A binder for this site on precorrin-2 dehydrogenase from Motiliproteus sp. MSK22-1 faced a surface of mixed chemistry. A helix carried glutamates toward one end and arginines toward the other, and beside it ran a loop with both polar and hydrophobic side chains. The problem was to cover that surface while repaying the cost of stripping water from its charges. Every structure here was predicted, and every change in binding came from a computer model's assessment of those structures, not from measurement.

The target sequence: MIKTAGPLRPSFALKDEIMDTLPILLRSNSTQALLIGSGSEAAATAQVLVQAKVRVTVISYDPSEPLKRLIDQAEVTHLEKDFEDSDLEERDLVVVADLPEEETENIVARVHRRHIPINVIEHPELSSFYFSD

The starting nanobody: QVQLVESGGGSAQPGGSLRLSCAVSGSNSDIVAVGWFRQAPGKQRELVARIYVISGATNYADSVKGRFTISRDNGWNTVYLQSNSLKPEDSAVYYCNVRAVDDDSGIYGRYWGQGTQVTVSS

Predicted starting complex, target first:
């Protein structure tokens, strides 16, 4: 029997070996998030942010069906373009999902230079903040 | 421009230790990761250890886990590889590598040092 005492598999990984995180509560109604990505992870994250009342802007060329529903219902602002440094203006958080490794790392470097917290879905090693479950 | 200078290589006896250093310049807040790779004659270059700037997370090759430790100074000016319990199989040219945006060109990429030889006597 596989014991279920092991850790849950959340979308957002915790750094268990280093234990160098600070838990905080962020006021969502004054938070502006930039989400870059088109796939299922981008859609799931957008849904979480929208439910939390975070203002979400999504950069995506070919959004997945769940993401399209959020766009069609005007629950997020959608930009059909390539990411540019100017998209980082006035953002409190950045989330990246479902992008190739080289493109993701380029975005990480540009966001980190501006000291904006970034979460790269499925890549805790490239993230400076994590969503809690 | 990104520049990498390795040092600390040389000869060691089995079970000995060496501390490799990599001086990094030309890219400050634009570094994503710094790592050590090695290449023995007739073999492909392999990852030894890597550290990510934003998170502090580290990765090690299975062959060096528990023996090698990657670290850095506070400013990311120097990255280290403390190599303990050395084996003849660790003999290789060791290369420092960064993933960064080059200050001069603005191009994101992987940048390499010239390499430093580590030789563990058999």
């Amino acid at each position: 029997m596989i014991k279920t005492a092991g850790p849950l598999r959340p979308s957002f990984a915790l750094k268990d070996e280093i234990m160098d995180t600070l838990p905080i509560l962020l006021r969502s109604n004054s938070t502006q998030a930039l989400l870059i990505g088109s796939g299922s992870e981008a859609a799931a994250t957008a849904q979480v942010l929208v439910q939390a009342k975070v203002r979400v802007t999504v950069i995506s060329y070919d959004p997945s069906e769940p993401l399209k529903r959020l766009i069609d219902q005007a629950e997020v602002t959608h930009l059909e373009k390539d990411f540019e440094d100017s998209d980082l203006e006035e953002r409190d958080l950045v989330v990246v999902a479902d992008l190739p490794e080289e493109e993701t790392e380029n975005i990480v470097a540009r966001v980190h230079r501006r000291h904006i917290p970034i979460n790269v879905i499925e890549h805790p090693e490239l993230s400076s903040f994590y969503f809690s479950d | 421009q990104v520049q990498l200078v390795e040092s600390g290589g040389g000869s060691a006896q089995p079970g000995g230790s060496l501390r490799l250093s990599c001086a990094v310049s030309g890219s400050n807040s634009d570094i994503v990761a710094v790592g050590w790779f090695r290449q023995a004659p007739g073999k492909q270059r392999e990852l030894v250890a890597r550290i990510y700037v934003i998170s502090g997370a580290t990765n090690y090759a299975d062959s060096v886990k528990g023996r090698f430790t990657i670290s850095r100074d506070n400013g990311w000016n120097t990255v280290y590889l403390q190599s303990n319990s050395l084996k003849p199989e660790d003999s290789a040219v060791y290369y420092c590598n960064v993933r960064a945006v080059d200050d001069d060109s603005g191009i994101y990429g992987r940048y390499w040092g010239q390499g430093t030889q580590v030789t563990v006597s058999s």

Residues were numbered sequentially along each chain, not by an antibody scheme. At the start, the binder's CDR1 met the target helix, CDR2 lay against the loop around target E125 and L126, and CDR3 faced the helix's glutamates. Each design made one edit to the incumbent, the best binder up to that point.

## Design 1: A57P

A57P, in CDR2, made predicted affinity far lower. The alanine had rested against target E125, but with proline no reliable pose emerged. Proline restricts the backbone and removes its amide hydrogen, so it may have distorted CDR2. The starting binder remained the incumbent.

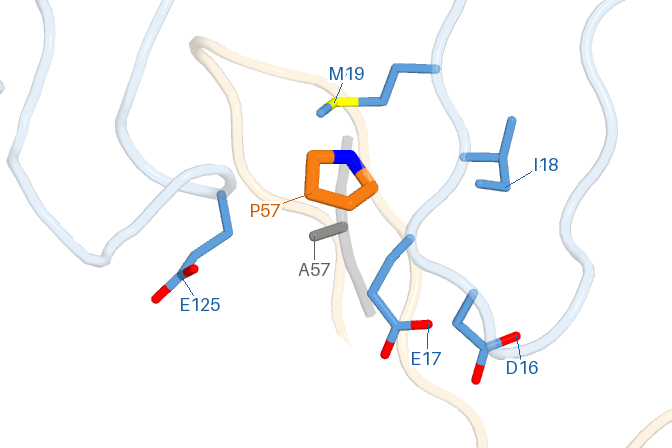
A57P near target I18 and E125, with the old side chain gray, the new one orange and target residues blue. Each close-up shows one of several predicted models, with close polar atoms joined by dashes; the text follows the consensus of the predictions, so the two can differ.

## Design 2: A57I

With A57I, computed binding went up. Isoleucine touched target E125 just as alanine had, so no new partner explained the gain. Its larger, branched side chain plausibly covered more of the loop's surface. This design became the incumbent.

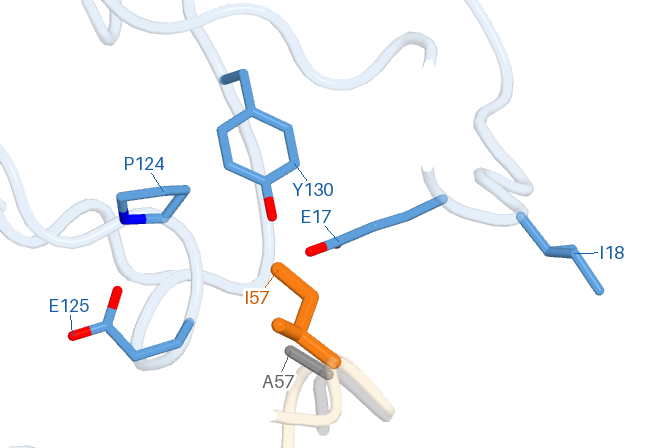
A57I with target I18, P124, E125 and Y130.

## Design 3: D103Q

D103Q, in CDR3, was predicted to stabilize the complex. The aspartate had no lasting contact, whereas glutamine lay against target R113 and hydrogen-bonded to it, perhaps thanks to its extra reach. Other contacts shifted too: binder I54 gained target V108, and binder V101 took over target A109 and N106 from binder V32 and Y108. The edit was carried forward.

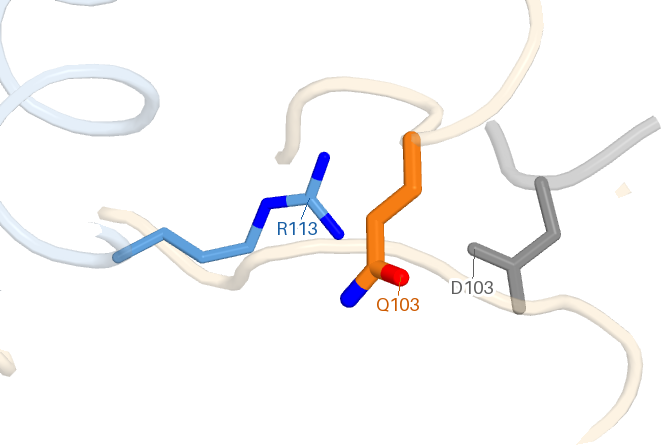
D103Q beside target R113, with the old binder laid onto the new pose.

## Design 4: Y108E

Computed binding dropped sharply with Y108E, in CDR3. The tyrosine had lain across target E102 and E105 and hydrogen-bonded to E105. Glutamate touched the same pair, but lost that bond and put a negative charge next to E105, where repulsion was the likely cost. Binder R110 also lost its salt bridge to target E102. The incumbent kept its tyrosine.

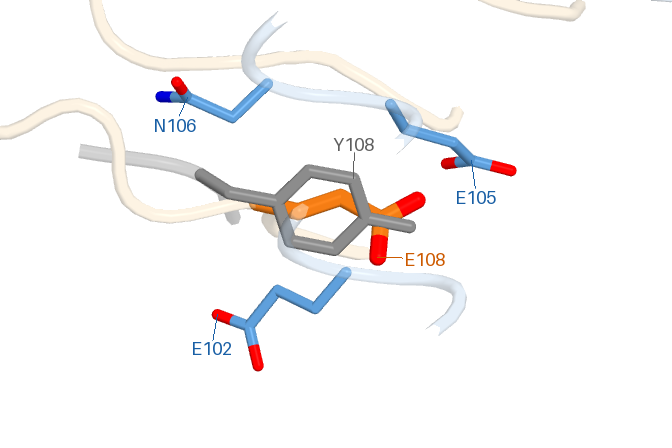
Y108E with target E102, E105 and N106.

## Design 5: I54S

I54S, in CDR2, was predicted to destabilize the complex severely. Isoleucine had spanned the target's helix and loop, touching V108, H112, L126 and S128. The serine variant had no trustworthy pose, though a small polar side chain would presumably have left that partly hydrophobic patch unfilled. I54 stayed.

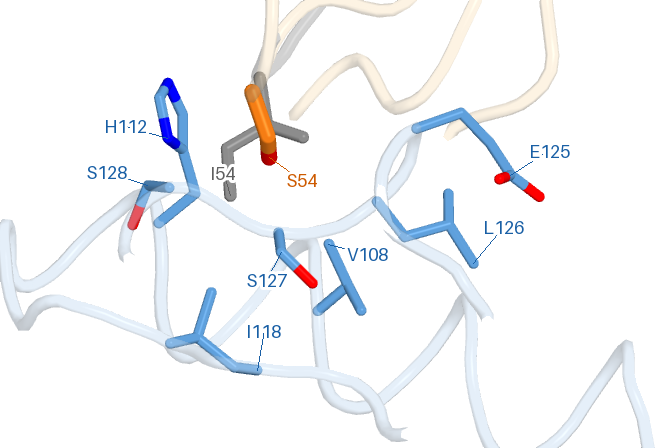
I54S among target V108, H112, L126 and S128.

## Design 6: I54T

Predicted affinity was much lower with I54T. Threonine touched the target loop at L126, S127 and S128 but let go of V108 and H112 on the helix, and the salt bridge from binder R110 to target E102 disappeared. Threonine branches as isoleucine does, so branching alone seemed insufficient without the nonpolar bulk. The incumbent stood.

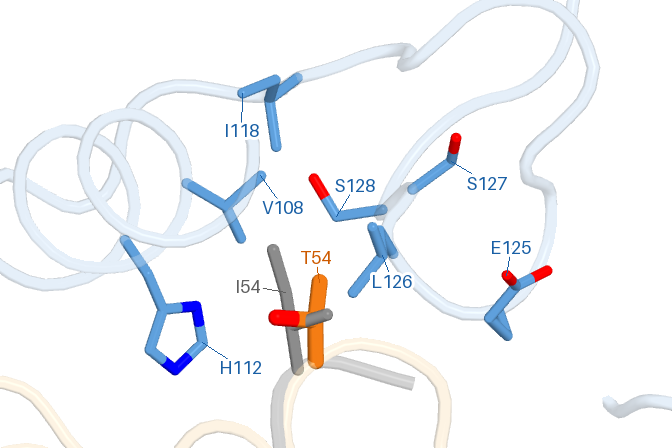
I54T with target V108, H112 and L126 to S128.

## Design 7: Q103L

Q103L brought computed binding down. Leucine still lay against target R113 but could not hydrogen-bond to it, and binder I54 slipped off target V108. A side chain of similar size without the amide was apparently a poorer partner for the arginine. Glutamine was retained.

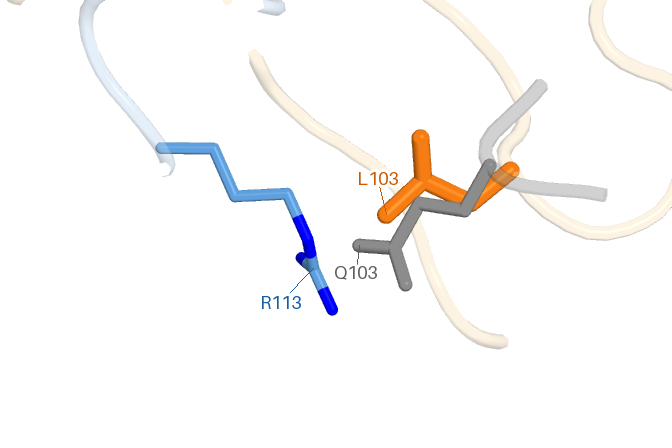
Q103L next to target R113.

## Design 8: R110Y

R110Y, in the binder's CDR3, left predicted affinity far below the incumbent's. The arginine had formed salt bridges with target E101 and E102, while tyrosine only grazed them. Losing a positive charge opposite two carboxylates was the probable cause, and the edit was dropped.

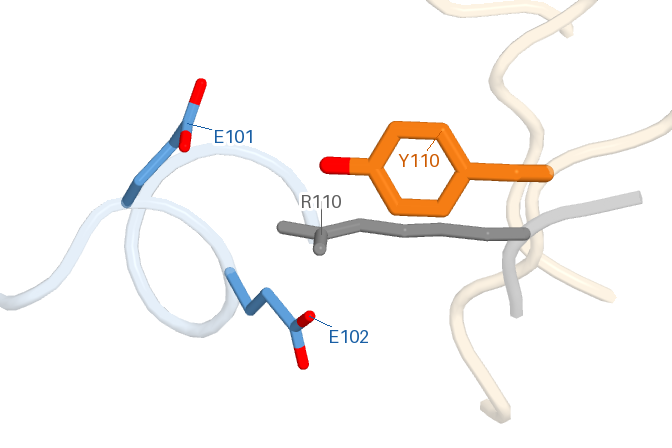
Binder edit R110Y facing target E101 and E102.

## Design 9: D30G

D30G, in CDR1, was predicted to destabilize the complex. Aspartate had held target R113 in a salt bridge, but glycine scarcely reached it or target A109. Binder I54 and V101 also lost the helix contacts gained with D103Q, and the earlier ones returned. The charge pair may have helped to position the binder. D30 remained.

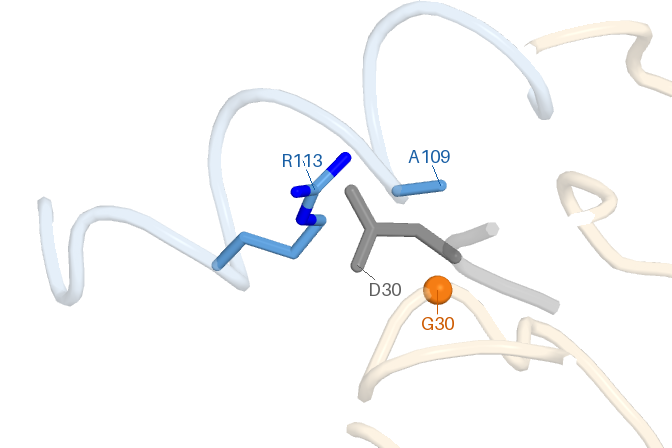
D30G near target A109 and R113.

## Design 10: G106N

For G106N, in CDR3, predicted affinity was higher. The glycine had offered only a backbone hydrogen bond to the target's own N106. Asparagine preserved it, added hydrogen bonds to target D85 and R113, and settled against target R110. An amide both donates and accepts, which would suit a spot between an acid and a base.

Binder Q103 gave up its hydrogen bond to target R113, and binder D30 kept its salt bridge there but no longer packed closely. The new contacts seemed to outweigh these losses, and this design became the incumbent.

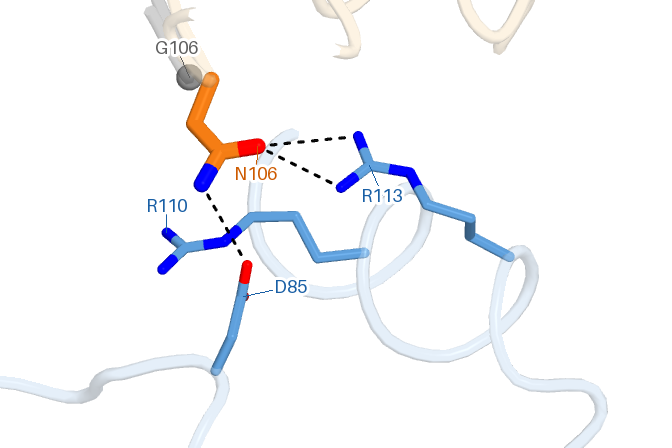
Binder edit G106N with target D85, R110 and R113.

## Design 11: I54Q

Computed binding fell steeply with I54Q. Glutamine hydrogen-bonded to target H112 and still touched S128, but it lost isoleucine's contacts with target V108 and L126. As with serine and threonine, a polar group seemed a poor substitute for hydrophobic packing, even when it found a partner. Isoleucine stayed.

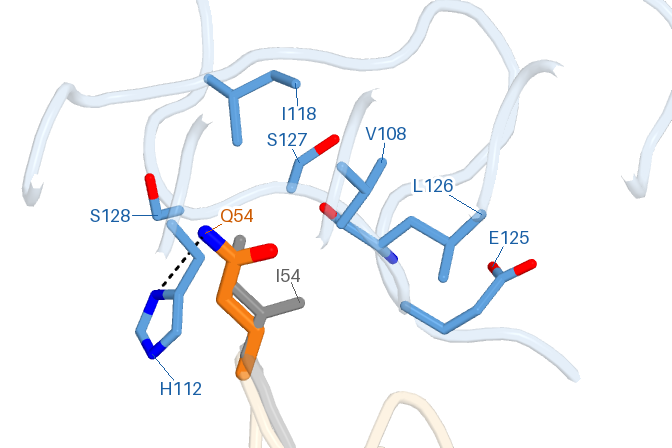
I54Q among target V108, H112, L126 and S128.

## Design 12: R99G

R99G, in CDR3, was predicted to destabilize the complex greatly. Arginine had bridged target E101 and E105, whereas glycine made no persistent contact. Binder R110 traded target E102 for E105, but one arginine apparently could not do the work of two. The incumbent was unchanged.

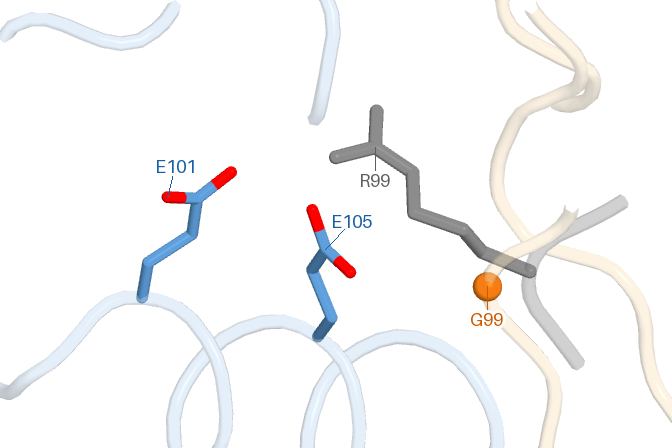
R99G opposite target E101 and E105.

## Design 13: I57V

I57V left predicted affinity essentially unchanged. Isoleucine by now touched target P124 and E125; valine kept E125 and exchanged P124 for target I18. Binder K65 also came near the like-charged target K15. Either branched hydrophobic residue seemed adequate here, and with no gain the incumbent kept isoleucine.

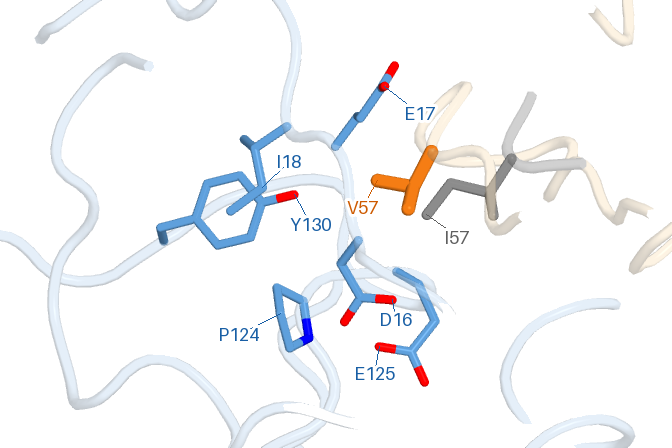
I57V with target I18, P124 and E125.

## Design 14: D30P

With D30P, computed binding went down a long way. Proline lay against target A109 and R113 but could not replace the salt bridge. CDR3's contacts shifted as well, with binder Q103 leaving target R113 and binder N106 losing target D85. Both replacements for D30 had removed its charge, and proline's rigidity may have added to the damage. The aspartate was kept.

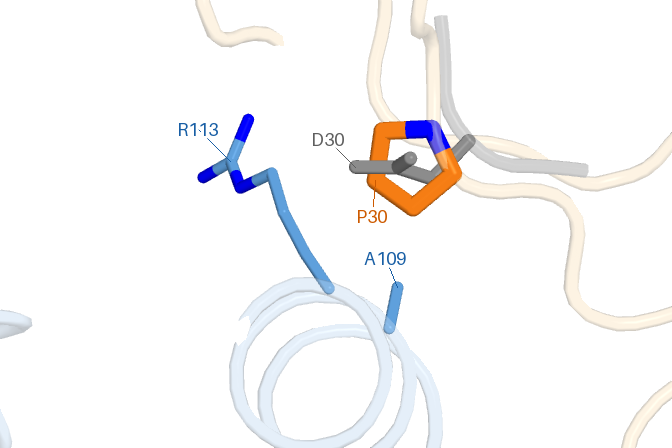
D30P against target A109 and R113.

## Design 15: S55I

Predicted affinity was lower after S55I, in CDR2. Serine had hydrogen-bonded to the backbone of target E125, while isoleucine merely touched that residue. Binder I54 lost target L126 and S128, and binder I57 lost target P124, suggesting that the small hydroxyl had held CDR2 close to the loop. The edit was not adopted.

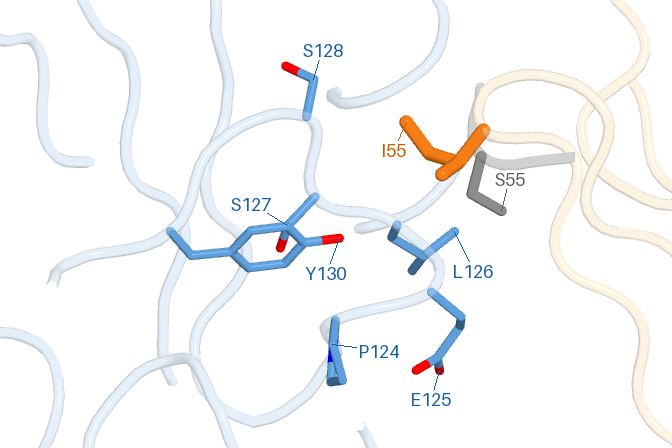
S55I beside target P124, E125, L126 and S128.

## Design 16: Q103Y

Q103Y was predicted to destabilize the complex heavily. Glutamine had touched target R113, and tyrosine covered both that and target R110. However, binder N106 lost its hydrogen bond to target D85 and its backbone bond to target N106, and now hydrogen-bonded to target R110 instead of resting on it. The bulky ring probably displaced this neighbor. The incumbent held.

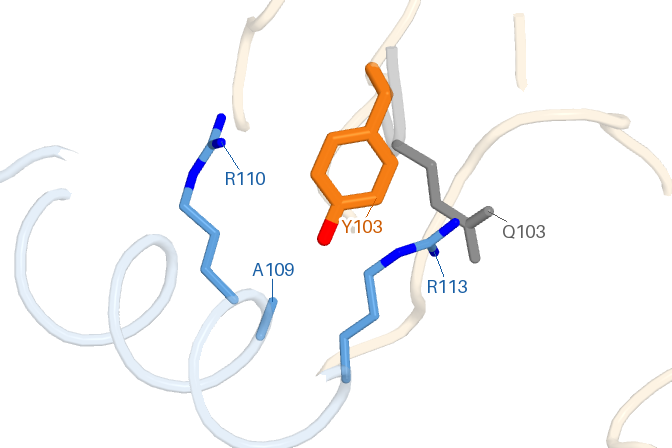
Q103Y with target A109, R110 and R113.

## Design 17: V101Q

V101Q, in CDR3, sent computed binding far down. Valine had sat against target N106 and A109, and no dependable pose was found for glutamine. A longer, polar side chain may not have fitted so close to the helix, though there were no contacts to confirm it. Valine stayed.

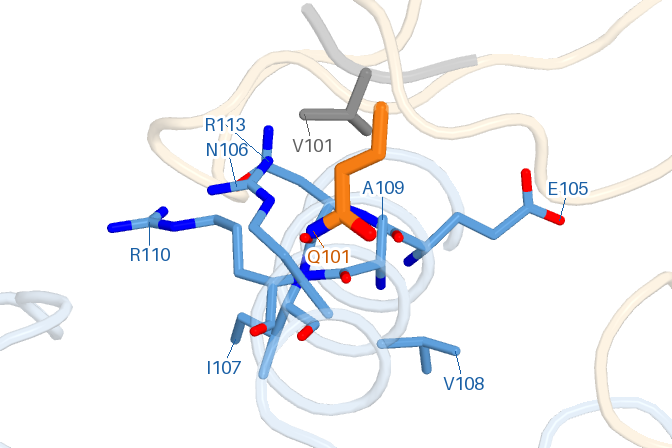
Binder edit V101Q near target N106 and A109, with the variant laid onto the earlier design's pose.

## What the target asked of a binder

The best overall was design 10, carrying A57I, D103Q and G106N. Its interface was modelled with confidence, and its predicted affinity was far higher than the starting binder's.

Its sequence: QVQLVESGGGSAQPGGSLRLSCAVSGSNSDIVAVGWFRQAPGKQRELVARIYVISGITNYADSVKGRFTISRDNGWNTVYLQSNSLKPEDSAVYYCNVRAVDQDSNIYGRYWGQGTQVTVSS

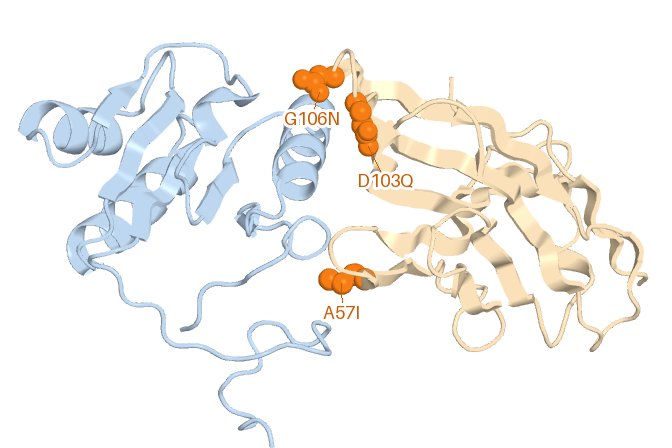
The final complex, with the target pale blue, the binder pale orange and the side chains that differ from the start as orange spheres.

The predictions favored matching each part of the site in kind. At the helix's acidic end, target E101, E102 and E105 called for arginines at binder positions 99 and 110 and a hydrogen-bonding tyrosine at 108. At the basic end, they favored the binder's aspartate at 30 and glutamine at 103 against target R113, and asparagine at 106 linking target R113 and D85.

Between and beside those charges, the model preferred close packing: binder I54 across target V108, H112 and L126, binder V101 against target N106 and A109, and isoleucine or valine at 57. Binder S55 supplied a small donor to the target loop's backbone. Binder V32 and Y52 also made contact but were never varied.

The changes to avoid, by these predictions, were polar residues at binder 54 or 101, an acid at 108, proline at 30 or 57, leucine or tyrosine at 103, hydrophobic bulk at 55, and removal of the charges at 30, 99 or 110.